User: How can a nanobody grip a site on small ribosomal subunit protein bS6 that mixes greasy side chains with backbone groups needing hydrogen-bond partners?

Target: MREYEAMFIFHPELTEEKLEENVKAVEKIIQDNAKGRLNTEVLGKKTLAYPIRKVNEGYYVNYDFDAPPVAIDKIKAALKHSDNILRFIIFAKDSKK

Starting nanobody: QWQLVESGGGLVQAGGSLRLSCTASGFTLSIYPTGWYRQTAGNEREWVAFIISETEILYADSVKGRFTISRDNAKNTVYLQMNSLKPEDTAVYYCAAVDELLNQVLHWGQGTPVTVSS

Modelled complex:
Amino acid sequence: MREYEAMFIFHPELTEEKLEENVKAVEKIIQDNAKGRLNTEVLGKKTLAYPIRKVNEGYYVNYDFDAPPVAIDKIKAALKHSDNILRFIIFAKDSKK
Amino acid sequence: QWQLVESGGGLVQAGGSLRLSCTASGFTLSIYPTGWYRQTAGNEREWVAFIISETEILYADSVKGRFTISRDNAKNTVYLQMNSLKPEDTAVYYCAAVDELLNQVLHWGQGTPVTVSS
Repeated sequence: MREYEAMFIFHPELTEEKLEENVKAVEKIIQDNAKGRLNTEVLGKKTLAYPIRKVNEGYYVNYDFDAPPVAIDKIKAALKHSDNILRFIIFAKDSKK
Repeated sequence: QWQLVESGGGLVQAGGSLRLSCTASGFTLSIYPTGWYRQTAGNEREWVAFIISETEILYADSVKGRFTISRDNAKNTVYLQMNSLKPEDTAVYYCAAVDELLNQVLHWGQGTPVTVSS
């Protein structure tokens, strides 16, 4: 098990209800592939420095979780081509060492 | 300290060209998404062009085909070549380096004014 963080940017046009559904859907994908600690923090809507898919804003959500390294590729694959996710980045919290 | 310093602004007639430069000191520019914003009086800063990676470059629709962003890694410098300039391109132009993880500006330059006369 390693400690990971993931920064997600969700589409700004999501309603509060749809945003909650998408945030929880990502939680489920993480939990289905990693049976560890998970902490989710919704950081709010922010203006992007440069656009992603012609969109200039997004909802920022951070996931702090434990996972075996082999689960990361499965989590990424499950999230590929999600229309409501503008971008996500997953990184190991000790990746500098 | 991290610094970004713009240069190359000035007065130019419509249809003319200008080349802006932005040199970084205290950090390596090429490891960050880097680009240009502009701001007209009474308006918010708007993005213009970005180098996100070696293979991904973005332009605002209003400048596509007229402006070219490039980078010289040996000089730690990013450029904006502005051709076919229009009066509506009149603005203060800012260089920015972006935190890729957050897609948020880490550091701004101080700006270089560009005036395009008709």

Reply: It has to cover the nonpolar surface while satisfying the polar groups it buries. The starting design gathers around target A49, Y50 and P51, and its CDR3 loop also reaches target Y60 and R87. All structures and outcomes here are computed, not measured. Numbering runs sequentially along each chain, not by an antibody scheme. Each mutant changes the reference, the best nanobody so far.

User: Is Q104E likely to strengthen binding?

Reply: No, it probably weakens it. In CDR3, Q104 hydrogen-bonds to target Y60 and the T47 backbone, whereas glutamate only grazes target K46 and A49. Losing the amide's hydrogen-bond donor is a plausible cause.

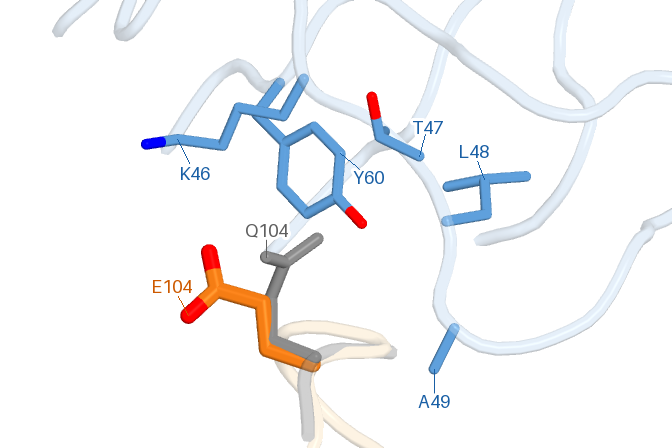
Q104E near target T47 and Y60, with the old side chain gray, the new one orange and target residues blue. Throughout, dashed lines are the polar contacts of just the one model drawn; the text goes by what most predictions agree on, which may be fewer bonds.

User: Categorise Q104I: affinity-enhancing, reducing or neutral.

Reply: Strongly affinity-reducing, by prediction. Isoleucine cannot make glutamine's side-chain bonds to target T47 and Y60, but the mutant has no reliable modelled arrangement to confirm that explanation.

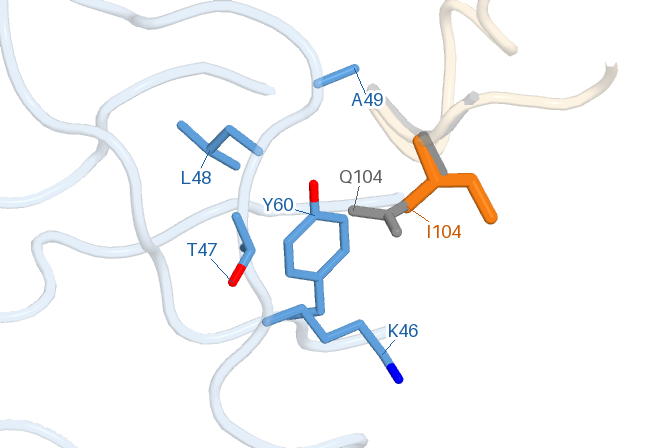
Q104I beside target T47, A49 and Y60.

User: True or false: the F50I, E100S, L102E mutant would outperform the reference.

Reply: True, it is predicted to, and it becomes the reference. In CDR2, I50 rests against target Y50 as phenylalanine did. In CDR3, S100 and E102 keep their backbone hydrogen bonds to target R87 and Y60 respectively, while binder L58 slips away from target P51. These contacts do not explain the gain, and no single change can take the credit.

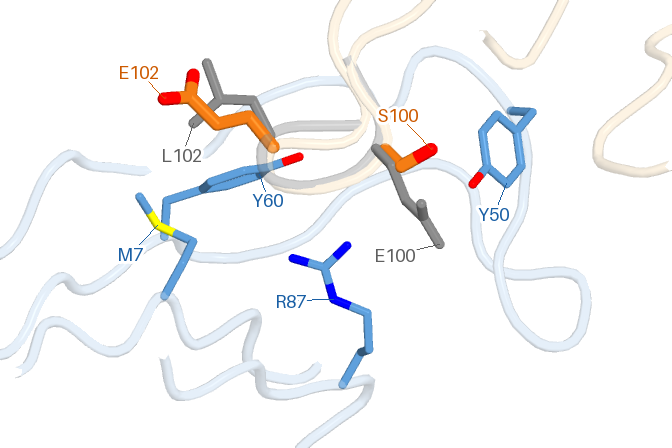
L102E and E100S with target M7, Y60 and R87.

User: True or false: I52L, L58I and V105L together would favor binding.

Reply: False; they are expected to disfavor it greatly. In CDR2, L52 still meets target Y50 and I58 gains packing on target P51, while L105 in CDR3 firms up a faint contact with target A49. Added contact evidently guarantees nothing, and the loss is unexplained.

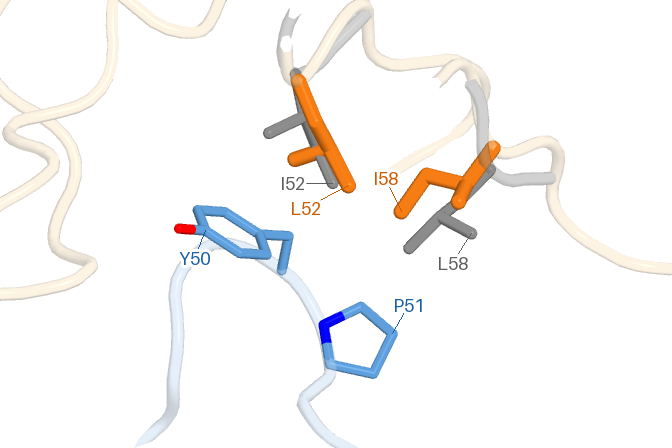
I52L and L58I beside target Y50 and P51.

User: Is V98W predicted to improve on the reference?

Reply: No, it is a large step backward. V98 in CDR3 sits against target A49 and Y50, and the tryptophan mutant cannot be placed with confidence. The indole may be too big for that space.

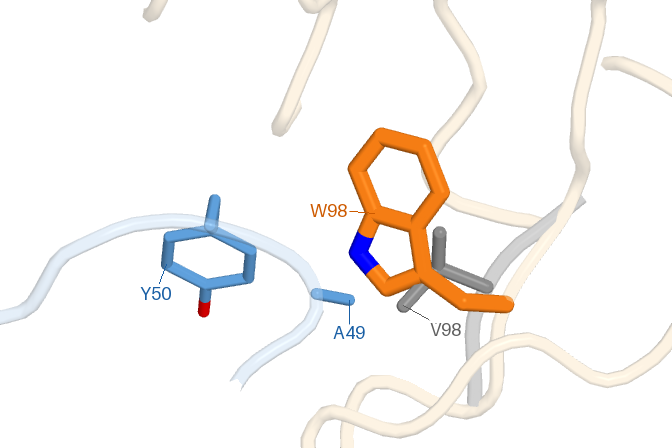
V98W with target A49 and Y50.

User: Are I50F, E102L and Q104E together likely to strengthen binding?

Reply: No, they are predicted to weaken it greatly. The restored F50 still touches target Y50, and L102 keeps its backbone bond to target Y60 while adding contact with M7. E104 again loses the bonds to target T47 and Y60. Since Q104E hurts alone, it probably contributes here.

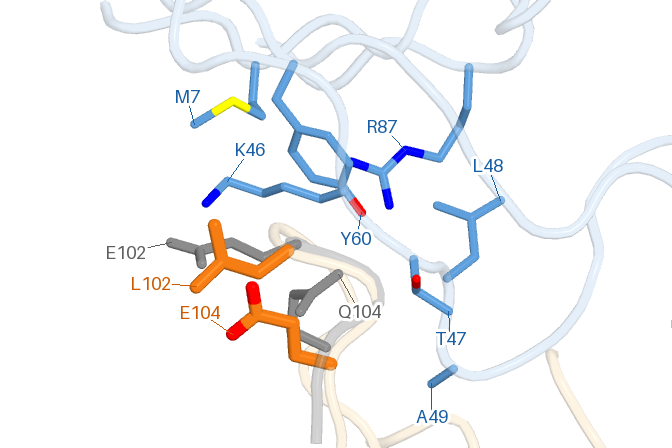
Q104E and E102L near target M7, T47 and Y60.

User: How would you categorise N103M?

Reply: Affinity-reducing, as computed. N103 in CDR3 pairs its backbone with that of target A49, and its side chain bonds to the backbone of target A49 and Y50. Methionine keeps the pairing and reaches target I9, I52 and R87, but loses those side-chain bonds and a backbone bond to target Y60. The extra packing apparently fails to compensate.

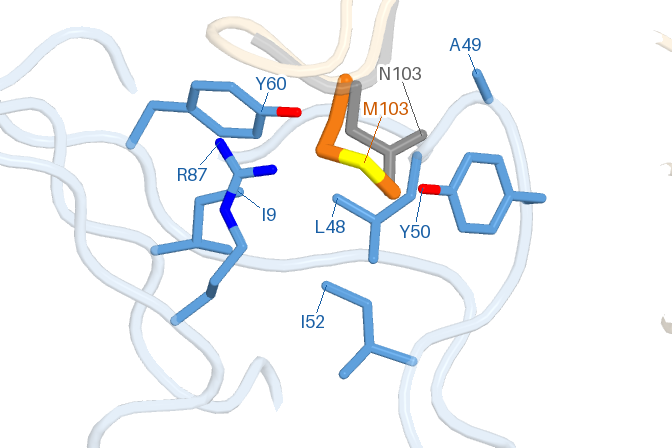
N103M among target I9, A49, Y50 and I52.

User: True or false: the S100W, E102K, N103H mutant would outperform the reference.

Reply: False, they are predicted to tie, so the reference stays. W100 and K102 keep their backbone bonds, and W100 adds contact with target I89. H103 loses the side-chain bond to target A49 but keeps the one to Y50 and reaches target I9 and I52. Histidine may partly replace asparagine, although the other changes could mask a cost.

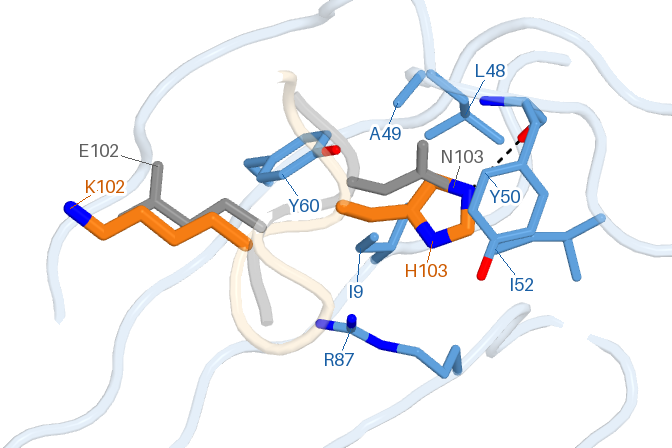
N103H and E102K with target A49, Y50 and Y60.

User: True or false: P33M would favor binding.

Reply: False; it is predicted to disfavor it sharply. P33 in CDR1 only brushes target Y50. Methionine presses on that residue, as binder L58 now does, but V98 loses target Y50 and N103 loses target L48. The longer side chain may disturb how CDR3 sits.

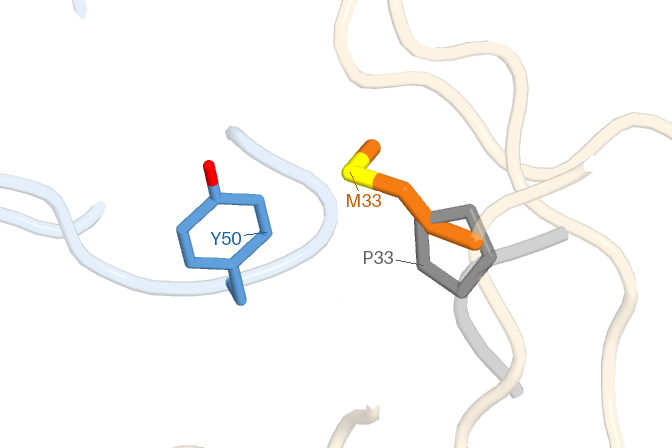
P33M beside target Y50.

User: Is the P33E, L58I, S100R mutant a predicted improvement?

Reply: No, a step backward. E33 gains a hydrogen bond to target Y50, I58 also meets that tyrosine, and binder E102 picks up target M7. R100 keeps the backbone bond to target R87. The contacts show no clear cause, though losing proline's rigidity or partly burying a charge could be costly.

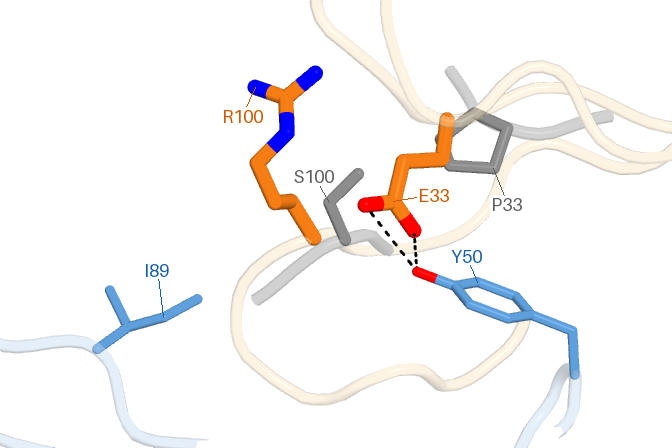
S100R and P33E with target Y50 and I89.

User: Is E102R likely to strengthen binding?

Reply: No, it is predicted to be about neutral, and the reference stays. The backbone bond to target Y60 survives the charge reversal. R102 gains packing with target M7 and Q104 with target Y60, while L101 loses target F91. Position 102 seems to work mainly through its backbone.

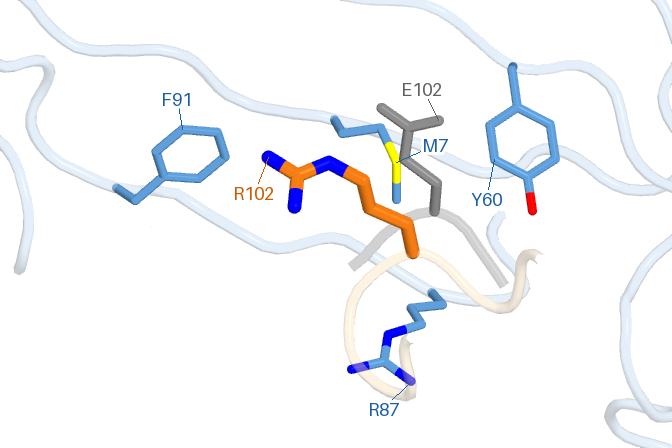
E102R near target M7, Y60 and F91.

User: Categorise V98I, E102L and Q104I together.

Reply: Strongly affinity-reducing, in the prediction. I98 and L102 preserve their positions' contacts, but I104 merely leans on target Y60, without glutamine's hydrogen bonds. Binder L101 also loses its hold on target R87 and F91. Q104I is the leading suspect, given its effect alone.

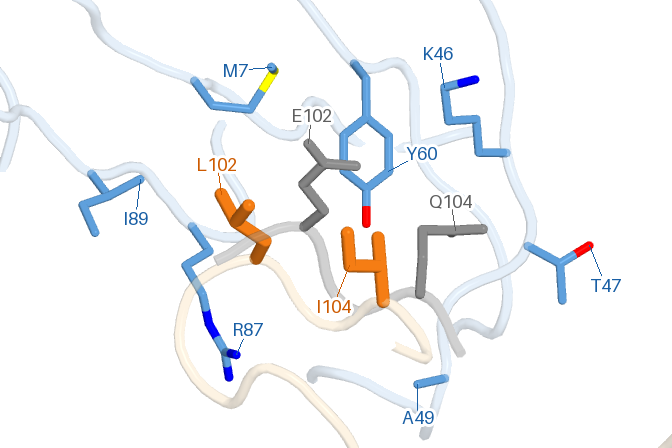
E102L and Q104I with target M7, T47 and Y60.

User: True or false: the I50V, L101Y, N103I mutant would outperform the reference.

Reply: False, it is expected to underperform badly. V50 still touches target Y50. Y101 reaches target K96 but loses the backbone bond to R87, and the I103 side chain cannot bond to target A49 or Y50. Trading hydrogen bonds for packing may again be the problem.

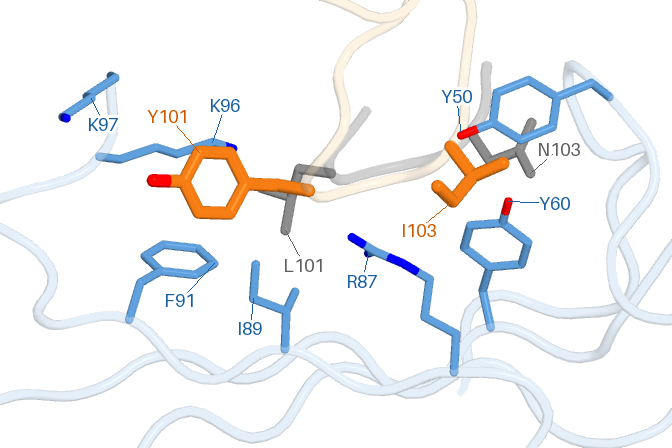
N103I and L101Y near target Y50, R87, F91 and K96.

User: True or false: P33L, I52V and L58N together would favor binding.

Reply: False; modelled binding weakens. L33 and V52 both lie against target Y50, which N58 only skims. As with P33M, binder V98 loses contact with that tyrosine, which suggests crowding from position 33 without isolating it.

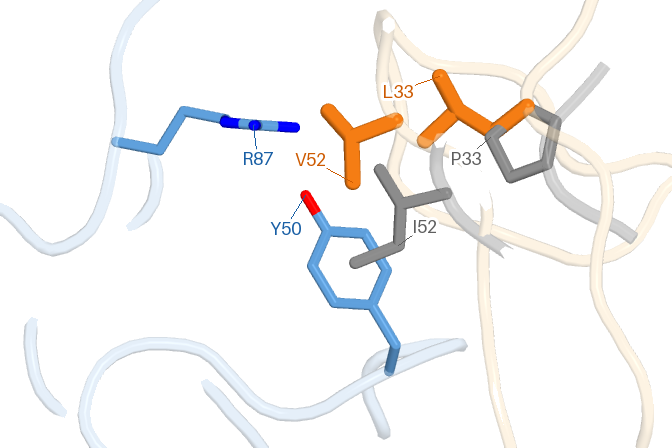
I52V and P33L with target Y50 and R87.

User: Is V105Y predicted to be an improvement?

Reply: No, a large step backward. Tyrosine makes fuller contact with target A49 than valine does, but binder L101 loses target F91. The bulky ring may shift CDR3, though E102R loses that same contact harmlessly, so the cause is uncertain.

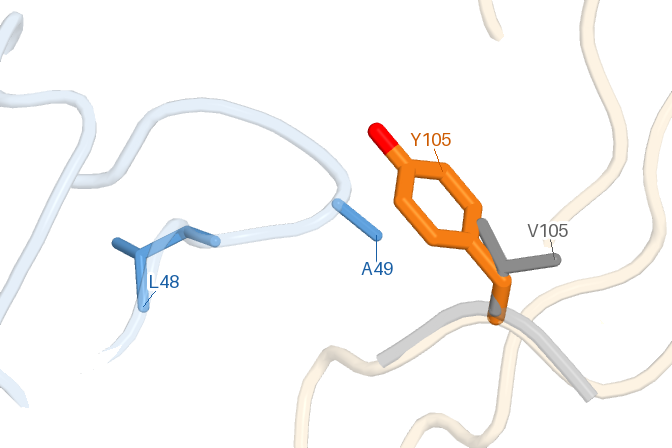
V105Y beside target L48 and A49.

User: Is L101I likely to strengthen binding?

Reply: Yes, that is the prediction, and this mutant becomes the reference. In CDR3, I101 keeps the backbone bond to target R87 and the contact with F91, while giving up target I89. Branching nearer the backbone might steady the loop, but the contacts alone do not explain the gain.

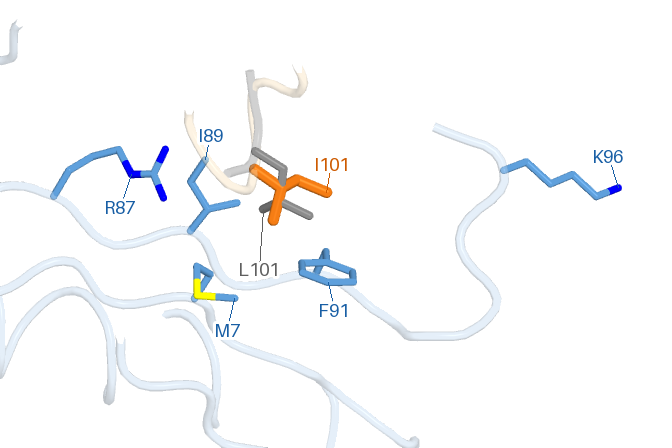
L101I among target R87, I89 and F91.

User: Which design is best overall?

Reply: The one carrying F50I, E100S, L101I and L102E. It has a confidently modelled interface and is predicted to bind far better than the start.

Its sequence: QWQLVESGGGLVQAGGSLRLSCTASGFTLSIYPTGWYRQTAGNEREWVAIIISETEILYADSVKGRFTISRDNAKNTVYLQMNSLKPEDTAVYYCAAVDSIENQVLHWGQGTPVTVSS

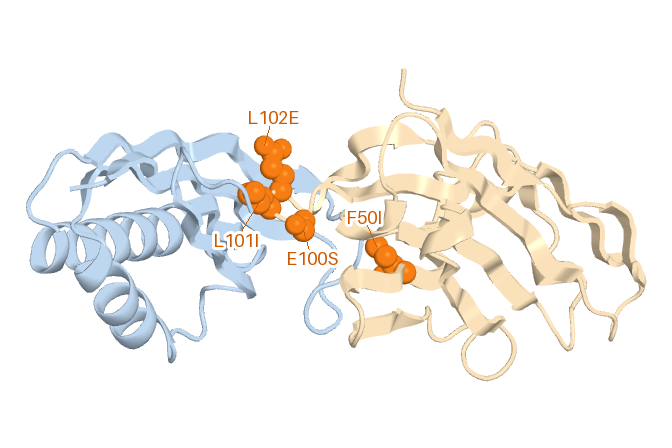
The whole final complex, with the target pale blue, the binder pale orange and side chains differing from the start as orange spheres.

User: What does this target want from a binder?

Reply: The predictions favor a CDR3 that satisfies the target's backbone with neutral amides: N103 for target A49 and Y50, and Q104 for target T47, with a further bond to Y60. Binder positions 100 to 102 bond through their own backbone to target R87 and Y60. Isoleucine is favored at 101, against target F91, while 102 accepts either charge.

Around target A49, Y50 and P51, the favored design places aliphatic I50, I52 and V98, supported by packing from framework W47 and a hydrogen bond from Y37 to the target A49 backbone. The predictions argue against large aromatics at binder 98 or 105, longer replacements for P33, glutamate or isoleucine at 104, and purely nonpolar side chains at 103.